The target was the flavin reductase like domain-containing protein from Chloroflexota.

Target sequence: MPRQPINIEDLSLQPHFLFHHRSVLLTCGDYLTEDFNAMTIGWGALGTMWSRPFAFVAVRHSRYTYQFMEKYDSFTVSAFPEQYHDALKLLGSRSGRDGDKIAASGLNPEASVAISAPSFKEAELVLECHKIYADDLNPAHFLDETIENHYPTRDYHCIYYGEIVAVTGIDNYRA

Starting minibinder sequence: SPEARQALLLRLLARDAVPRMSEADRAEFRELAKQYHGSDDRRDELAGEITAFAKRFLSDEEFDAVVAEWERLIQ

This is the structural model for those sequences.
């Protein structure tokens, strides 16, 4: 089922199901120069801040994708049909700097509508995001001290707010 | 913006042309793309070069289809 444009005000989805249960693919880089990387993420949020619709994502400094997130101004967040579960599992693995994981996944990059970061042909939903805020998580600000349990090696996440500048999806994501 | 519309066209051309390129041609195409992103004063010239390069790998009909798709997207 090909994706179609969705106005942000008509976007309908369940964020806890999308991120926690299904997982999504974070992709950053530049499609035209073929300089991009992707990783599966399960932590994220959607909302409105600064009067802008945003996607919130987090990337550990140790992940290869982190370098791309710092270098480039845009990223995509993509959801996939269930049949691509194994592809997302591969892209979520911590097997180092294997830039060929995208090729091994069988997913096919394609041009995004509004930004330089790639989309994927197989995605059923793509949020095209332009970075508007980034910061490192500061452990001195963990108000619940058990949050530190996620960071036994002190490899804290960098967080990013990306304004959603285009949405494409199948009708399931349209209100 | 005119710059965003131009970049979208180049991405759509690359989508259809790059899979048909040899490794050597893809490396040359990537170098043109890097120059395009790194240049403000040569942006339009480099967009033309990228378009001409990509067109070598598309039929006239395929090229026209990309342009038609692009026109629908920028409305």
């Amino acid at each position: 089922m090909p994706r179609q444009p969705i106005n942000i005000e008509d976007l309908s989805l369940q964020p806890h199901f999308l991120f926690h249960h299904r997982s999504v693919l974070l992709t950053c880089g530049d499609y035209l120069t073929e300089d991009f990387n992707a990783m599966t993420i399960g932590w994220g949020a959607l909302g409105t801040m600064w009067s802008r619709p945003f996607a919130f994502v987090a990337v550990r400094h140790s992940r290869y994708t982190y370098q791309f997130m710092e270098k480039y101004d845009s990223f995509t967040v993509s959801a996939f049909p269930e049949q691509y579960h194994d592809a997302l599992k591969l892209l979520g693995s911590r097997s180092g700097r294997d830039g060929d994981k995208i090729a091994a996944s069988g997913l096919n990059p394609e041009a995004s509508v509004a930004i330089s970061a790639p989309s994927f042909k197989e995605a059923e939903l793509v949020l095209e995001c332009h970075k508007i805020y980034a910061d490192d998580l500061n452990p001195a600000h963990f108000l619940d001290e058990t949050i530190e349990n996620h960071y036994p090696t002190r490899d804290y996440h960098c967080i990013y707010y990306g304004e959603i500048v285009a949405v494409t999806g199948i009708d399931n994501y349209r209100a | 913006s005119p710059e965003a519309r131009q970049a979208l066209l180049l991405r759509l051309l690359a989508r259809d042309a790059v899979p048909r390129m040899s490794e050597a041609d893809r490396a040359e195409f990537r170098e043109l793309a890097k120059q395009y992103h790194g240049s403000d004063d040569r942006r339009d010239e480099l967009a033309g070069e990228i378009t001409a390069f990509a067109k070598r790998f598309l039929s006239d009909e395929e090229f026209d289809a990309v342009v038609a798709e692009w026109e629908r997207l920028i409305q």

All structures and binding changes described here were predicted by computation, not observed in experiments.

## Round 1: position 26

The takeaway for R to K at position 26 was that predicted binding deteriorated sharply. In the parent sequence, the best design so far, R26 on binder helix 2 formed a salt bridge with target E34. With lysine, the binder could not be placed reliably. The charge was conserved, so arginine's longer reach or broader hydrogen-bonding group probably mattered.

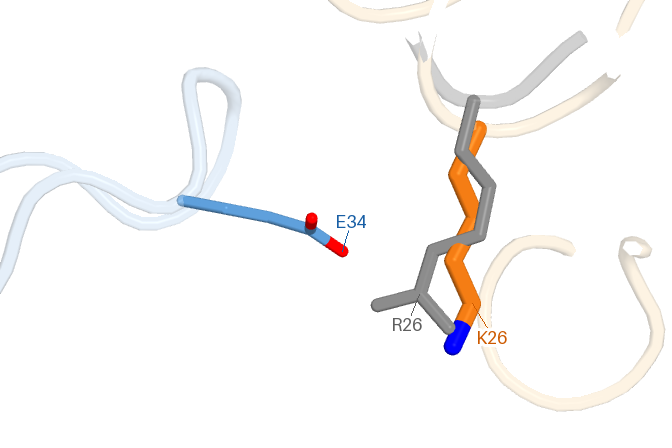
R to K at position 26, with the old side chain in gray, the new one in orange and target E34 in blue. Here and below, any dashes link polar atoms that lie close in one sampled model; the text counts only contacts that most of the models share.

## Round 2: positions 20 and 37

For R to N at position 20 with H to E at position 37, predicted affinity was severely compromised. Binder R20, on helix 1, had no stable target contact, whereas H37, on helix 2, lay against target D30 and hydrogen-bonded to it. The variant had no dependable binding mode. Glutamate may have repelled the aspartate, but the two edits could not be judged separately.

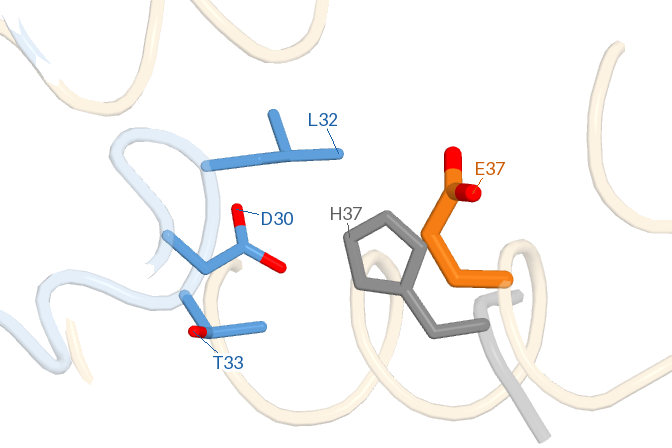
H to E at position 37, overlaid on the parent's pose near target D30, L32 and T33.

## Round 3: positions 20 and 37

Once R to N at position 20 and H to K at position 37 were made, the modelled interaction was badly undermined. The binder's placement again became uncertain. Lysine should complement target D30, the partner of the old histidine, so repulsion by that aspartate could not explain this result.

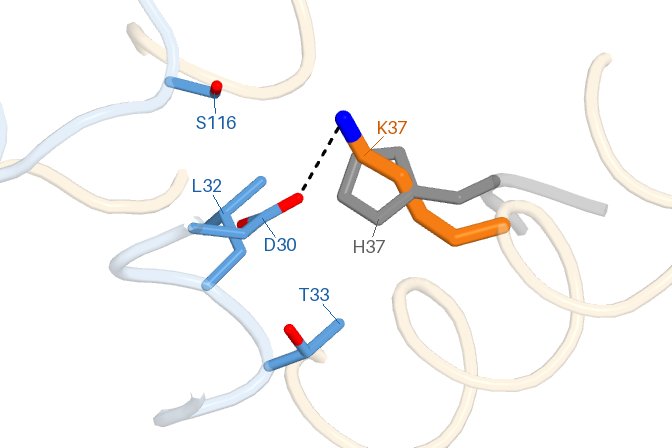
H to K at position 37, with target D30, L32, T33 and S116.

## Round 4: positions 14 and 30

After A to L at position 14 and R to N at position 30, the binder was predicted to hold the target far more loosely than the parent sequence did. Binder A14, on helix 1, had grazed target Y31 and L32. Binder R30, on helix 2, had rested against target T33 and E34, forming a salt bridge with the latter. No convincing complex emerged, perhaps because of leucine's bulk, the lost charge or both.

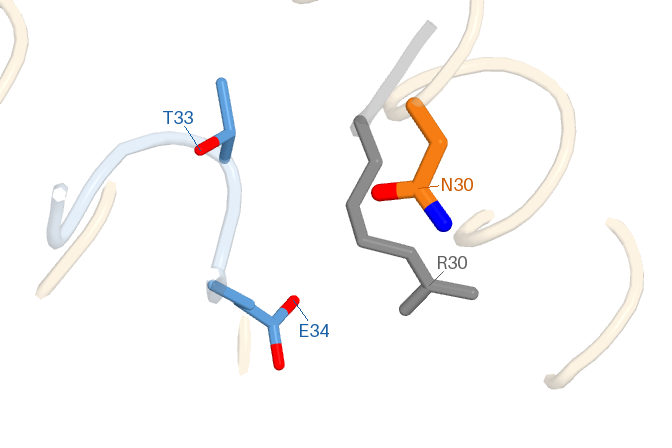
R to N at position 30, overlaid on the parent's pose beside target T33 and E34.

## Round 5: position 14

Owing to the edit of A to S at position 14, the predicted complex weakened greatly. Alanine's light contact with target Y31 and L32 gave way to an uncertain placement. Both replacements tried here were larger than alanine, which suggested a tight space, although serine's lower preference for helices could also have contributed.

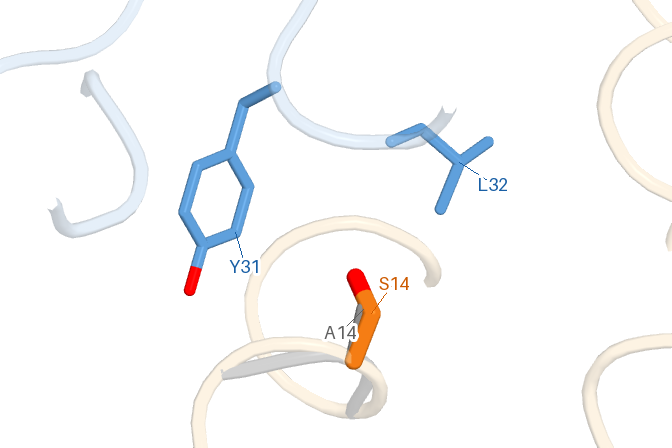
A to S at position 14, overlaid on the parent's pose beside target Y31 and L32.

## Round 6: positions 11 and 30

The takeaway for R to S at position 11 with R to F at position 30 was a steep decline in predicted binding. Binder R11, on helix 1, had leaned on target Y31 and hydrogen-bonded to the backbone of target S112 and I115. The variant had no well-defined position on the target. Serine was probably too short to reach that loop, and phenylalanine could not replace the salt bridge to target E34. Either loss might have been responsible.

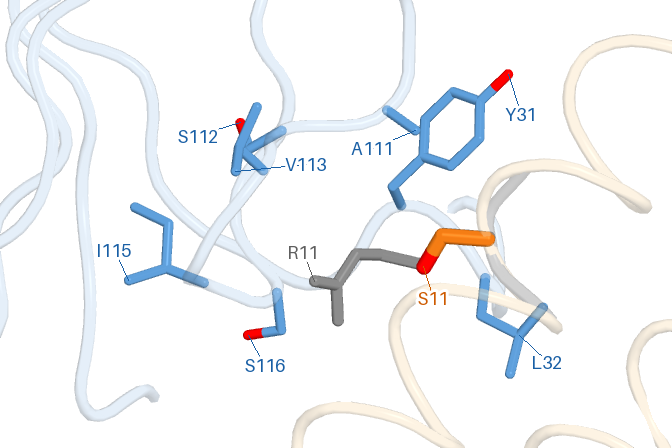
R to S at position 11, overlaid on the parent's pose near target Y31, S112 and I115.

## Round 7: position 34

For K to L at position 34, computed affinity was heavily compromised. Binder K34, on helix 2, had only brushed target T33, yet the leucine variant could not be positioned with confidence. That slight contact did not explain the loss. Removing a positive charge near the target's acidic D30 and E34 was one possible cause.

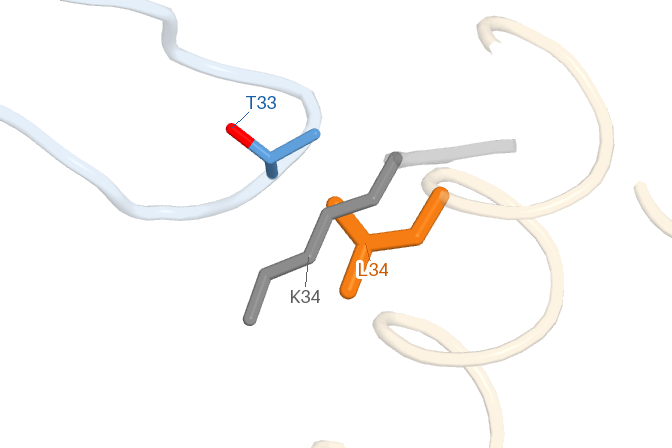
K to L at position 34, with target T33.

## Round 8: position 29

Once F to Y at position 29 was made, the predicted interaction was seriously undermined. Binder F29, on helix 2, had made a hydrophobic contact with target L32, while tyrosine yielded no reliable arrangement. Its added hydroxyl may have been crowded, or buried without a hydrogen-bond partner. The starting design remained the parent sequence.

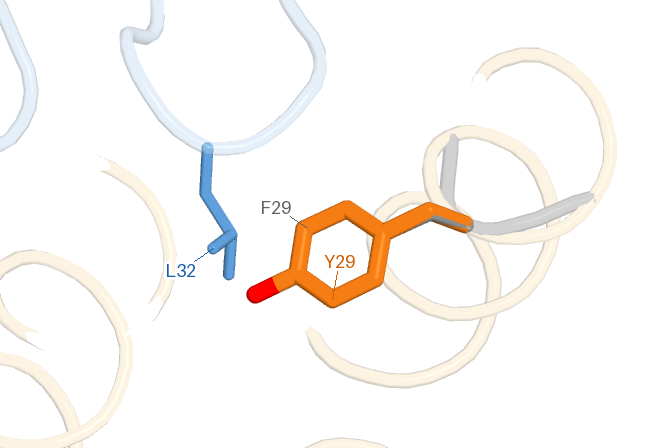
F to Y at position 29, overlaid on the parent's pose beside target L32.

## Round 9: position 37

After H to K at position 37 alone, the binder was expected to hold the target more tightly than the parent sequence did, and the edit was kept. A salt bridge replaced histidine's hydrogen bond to target D30, and lysine lay against both D30 and T33. Binder Y36 gained contact with target L32, while binder R30 lost its packing against target E34.

Charge pairing plausibly explained the gain. The variant in round 3 differed from this one only by R to N at position 20, which implicated that edit in the earlier loss even though R20 had no lasting target contact.

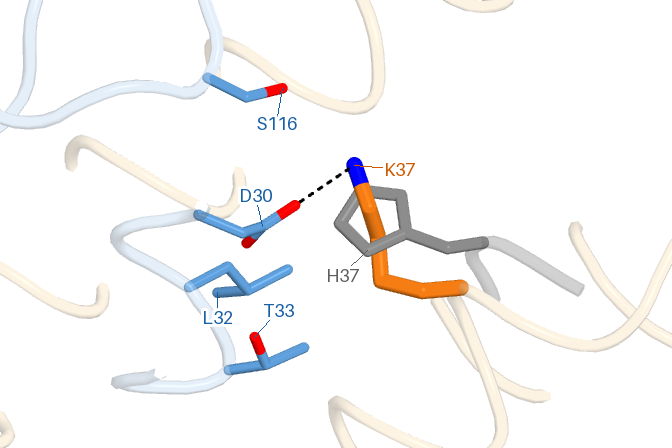
H to K at position 37, with target D30, L32, T33 and S116.

## Round 10: positions 37 and 51

Owing to K to S at position 37 together with T to I at position 51, the modelled complex strengthened, and both edits entered the parent sequence. Serine exchanged lysine's salt bridge and packing for a hydrogen bond to target D30. Position 51, on binder helix 3, had no persistent target contact before or after. The contacts did not explain the gain, and neither edit could be credited alone.

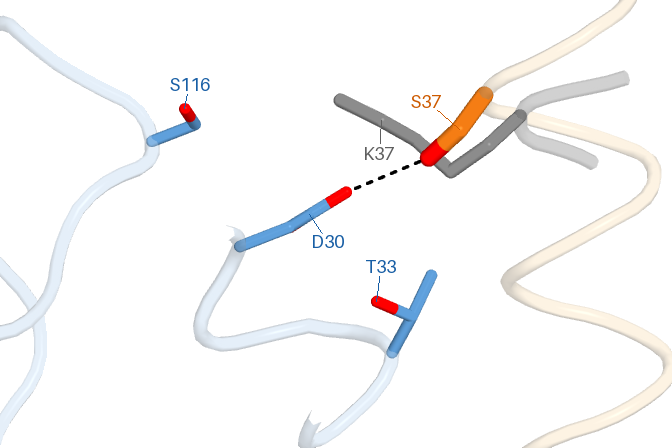
K to S at position 37, with target D30, T33 and S116.

## Round 11: position 18

The takeaway for V to R at position 18 was that predicted binding improved, so the edit was carried forward. Valine, on binder helix 1, had scarcely reached target E34. Arginine formed a salt bridge with it, lay against target Y31 and E34, and hydrogen-bonded to the backbone of target Y31 and L32. Its length and charged tip apparently engaged polar groups that a short, nonpolar side chain could not.

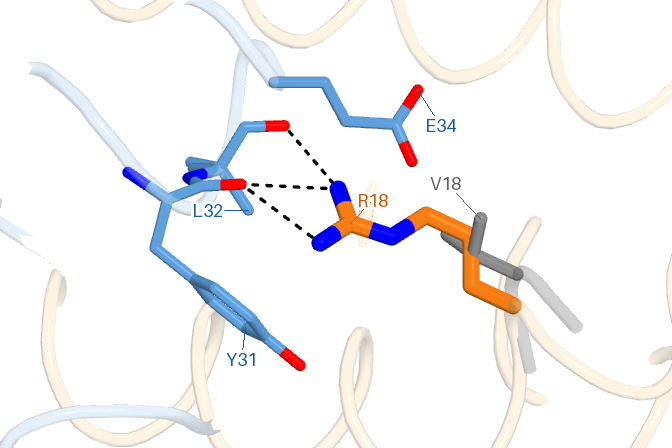
V to R at position 18, with target Y31, L32 and E34.

## Round 12: position 2

For P to R at position 2, predicted affinity was essentially unaltered, and the parent sequence stayed as it was. Neither residue, at the start of binder helix 1, engaged the target consistently. Extra positive charge at this spot seemed to offer little.

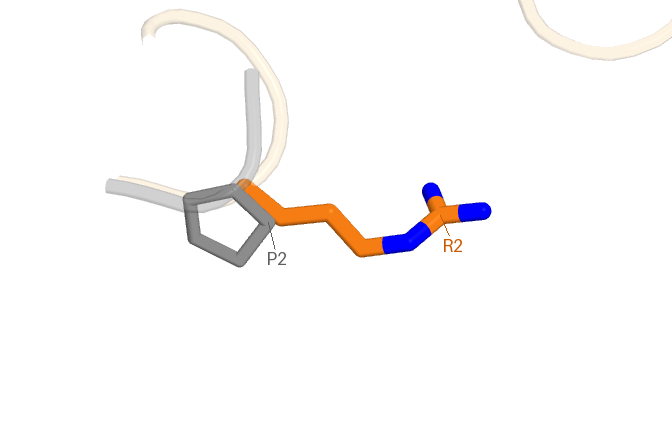
P to R at position 2, with no target residue near enough to be drawn.

## Round 13: position 11

Once R to I at position 11 was made, the computed interaction was greatly undermined, and the edit was dropped. Isoleucine touched target S116 but lost arginine's contact with target Y31 and its hydrogen bonds to the S112 and I115 backbone. Binder R15 shifted from target Y31 to A111, binder L8 left target V113, and binder S37 lost its hydrogen bond to target D30. These widespread changes suggested that R11 anchored the binder's orientation.

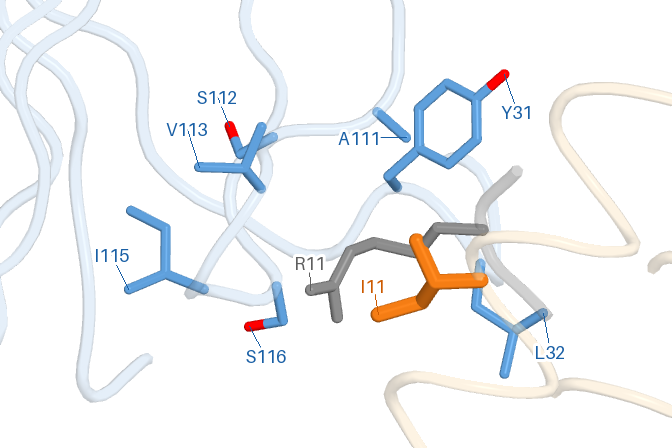
R to I at position 11, with target Y31, S112, I115 and S116.

## Round 14: positions 3 and 37

After E to R at position 3 and S to K at position 37, the binder was predicted to grip the target more tightly than the parent sequence did, and both edits were kept. Position 3, on binder helix 1, made no regular target contact with either residue. Where serine had hydrogen-bonded to target D30, lysine restored the salt bridge and the packing against D30 and T33, and added a hydrogen bond to target S116. Binder R18 lost its packing against target Y31.

Lysine's richer contacts may have helped. However, the reverse exchange had also accompanied a gain in round 10, and each came with a second edit, so lysine and serine could not be ranked.

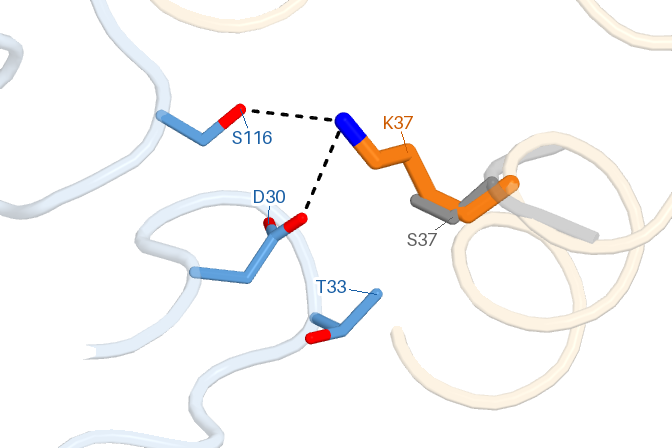
S to K at position 37, with target D30, T33 and S116.

## Round 15: position 29

Owing to F to M at position 29, the predicted complex weakened, and the edit was set aside. Methionine did not maintain phenylalanine's contact with target L32. Packing was also lost between binder R26 and target E34, and between binder K37 and target T33. Together with the tyrosine result, this suggested a preference for a rigid, wholly nonpolar ring.

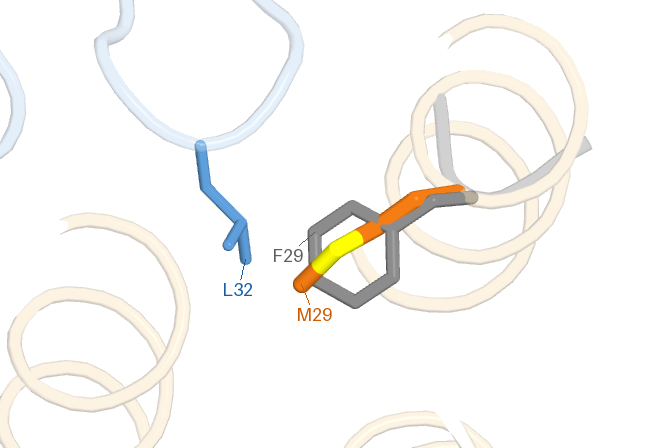
F to M at position 29, with target L32.

## Round 16: position 15

The takeaway for R to W at position 15 was that predicted binding deteriorated markedly, so arginine stayed. On binder helix 1, R15 had rested against target Y31, whereas tryptophan met target E110 instead. A flexible, positively charged side chain can lie favorably along an aromatic ring, and the bulky indole may have been unable to fit the same way.

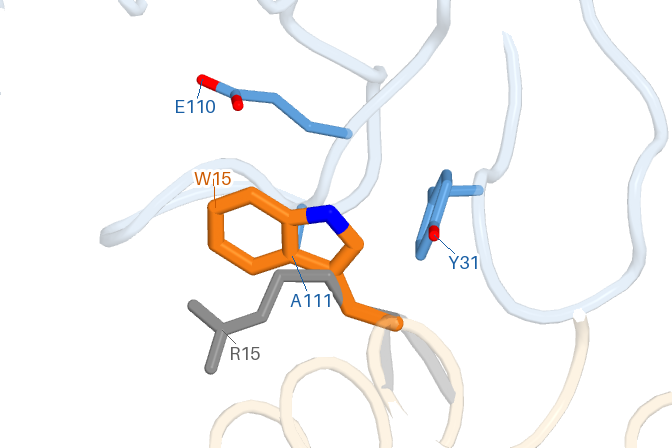
R to W at position 15, with target Y31, E110 and A111.

## Round 17: position 30

For R to Y at position 30, modelled affinity was severely compromised, and the edit was not kept. Arginine's packing and salt bridge with target E34 gave way to a contact with target T33. Binder R26 also lost its packing against target E34, as did binder K34 against target T33. All three uncharged replacements tried at position 30 accompanied large losses, consistent with a need for the salt bridge, although only tyrosine was tested alone.

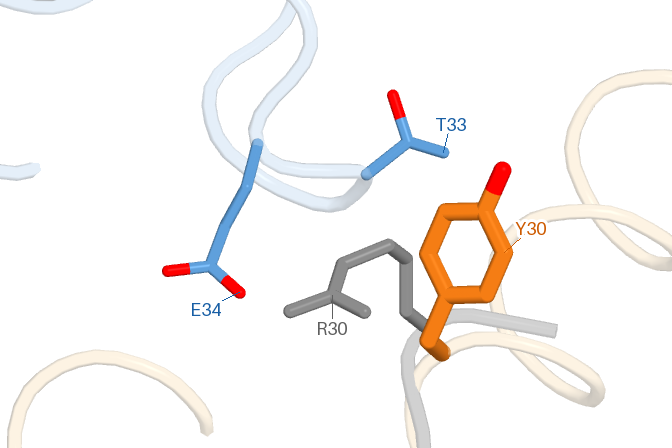
R to Y at position 30, with target T33 and E34.

## What the predictions favored

The best design came from round 14 and was predicted to bind far better than the start. It carried E to R at position 3, V to R at position 18, H to K at position 37 and T to I at position 51.

Final sequence: SPRARQALLLRLLARDARPRMSEADRAEFRELAKQYKGSDDRRDELAGEIIAFAKRFLSDEEFDAVVAEWERLIQ

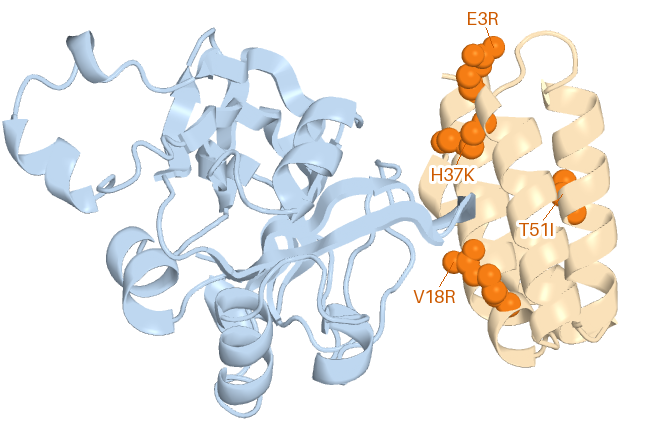
The whole final complex, with the target in pale blue, the binder in pale orange and the side chains that differ from the start as orange spheres.

In the confidently modelled interface, binder helices 1 and 2 met target residues D30 to E34 and the loop from S112 to S116. The predictions favored positive side chains facing the target's acidic ones: arginines at binder positions 18, 26 and 30 around E34, and lysine at 37 beside D30, where a hydrogen-bonding serine was also accommodated. They favored arginines at 11 and 15 against target Y31, with R11 also bonding to the loop backbone. Target L32 was enclosed by binder L10, F29, A33 and Y36, with phenylalanine preferred at 29, while binder L8 covered target V113.

The predictions argued against replacing the interface arginines, even with lysine at 26, and against tyrosine or methionine at 29. They also favored keeping binder A14, R20 and K34, where little or no target contact did not mean that a residue could be changed freely.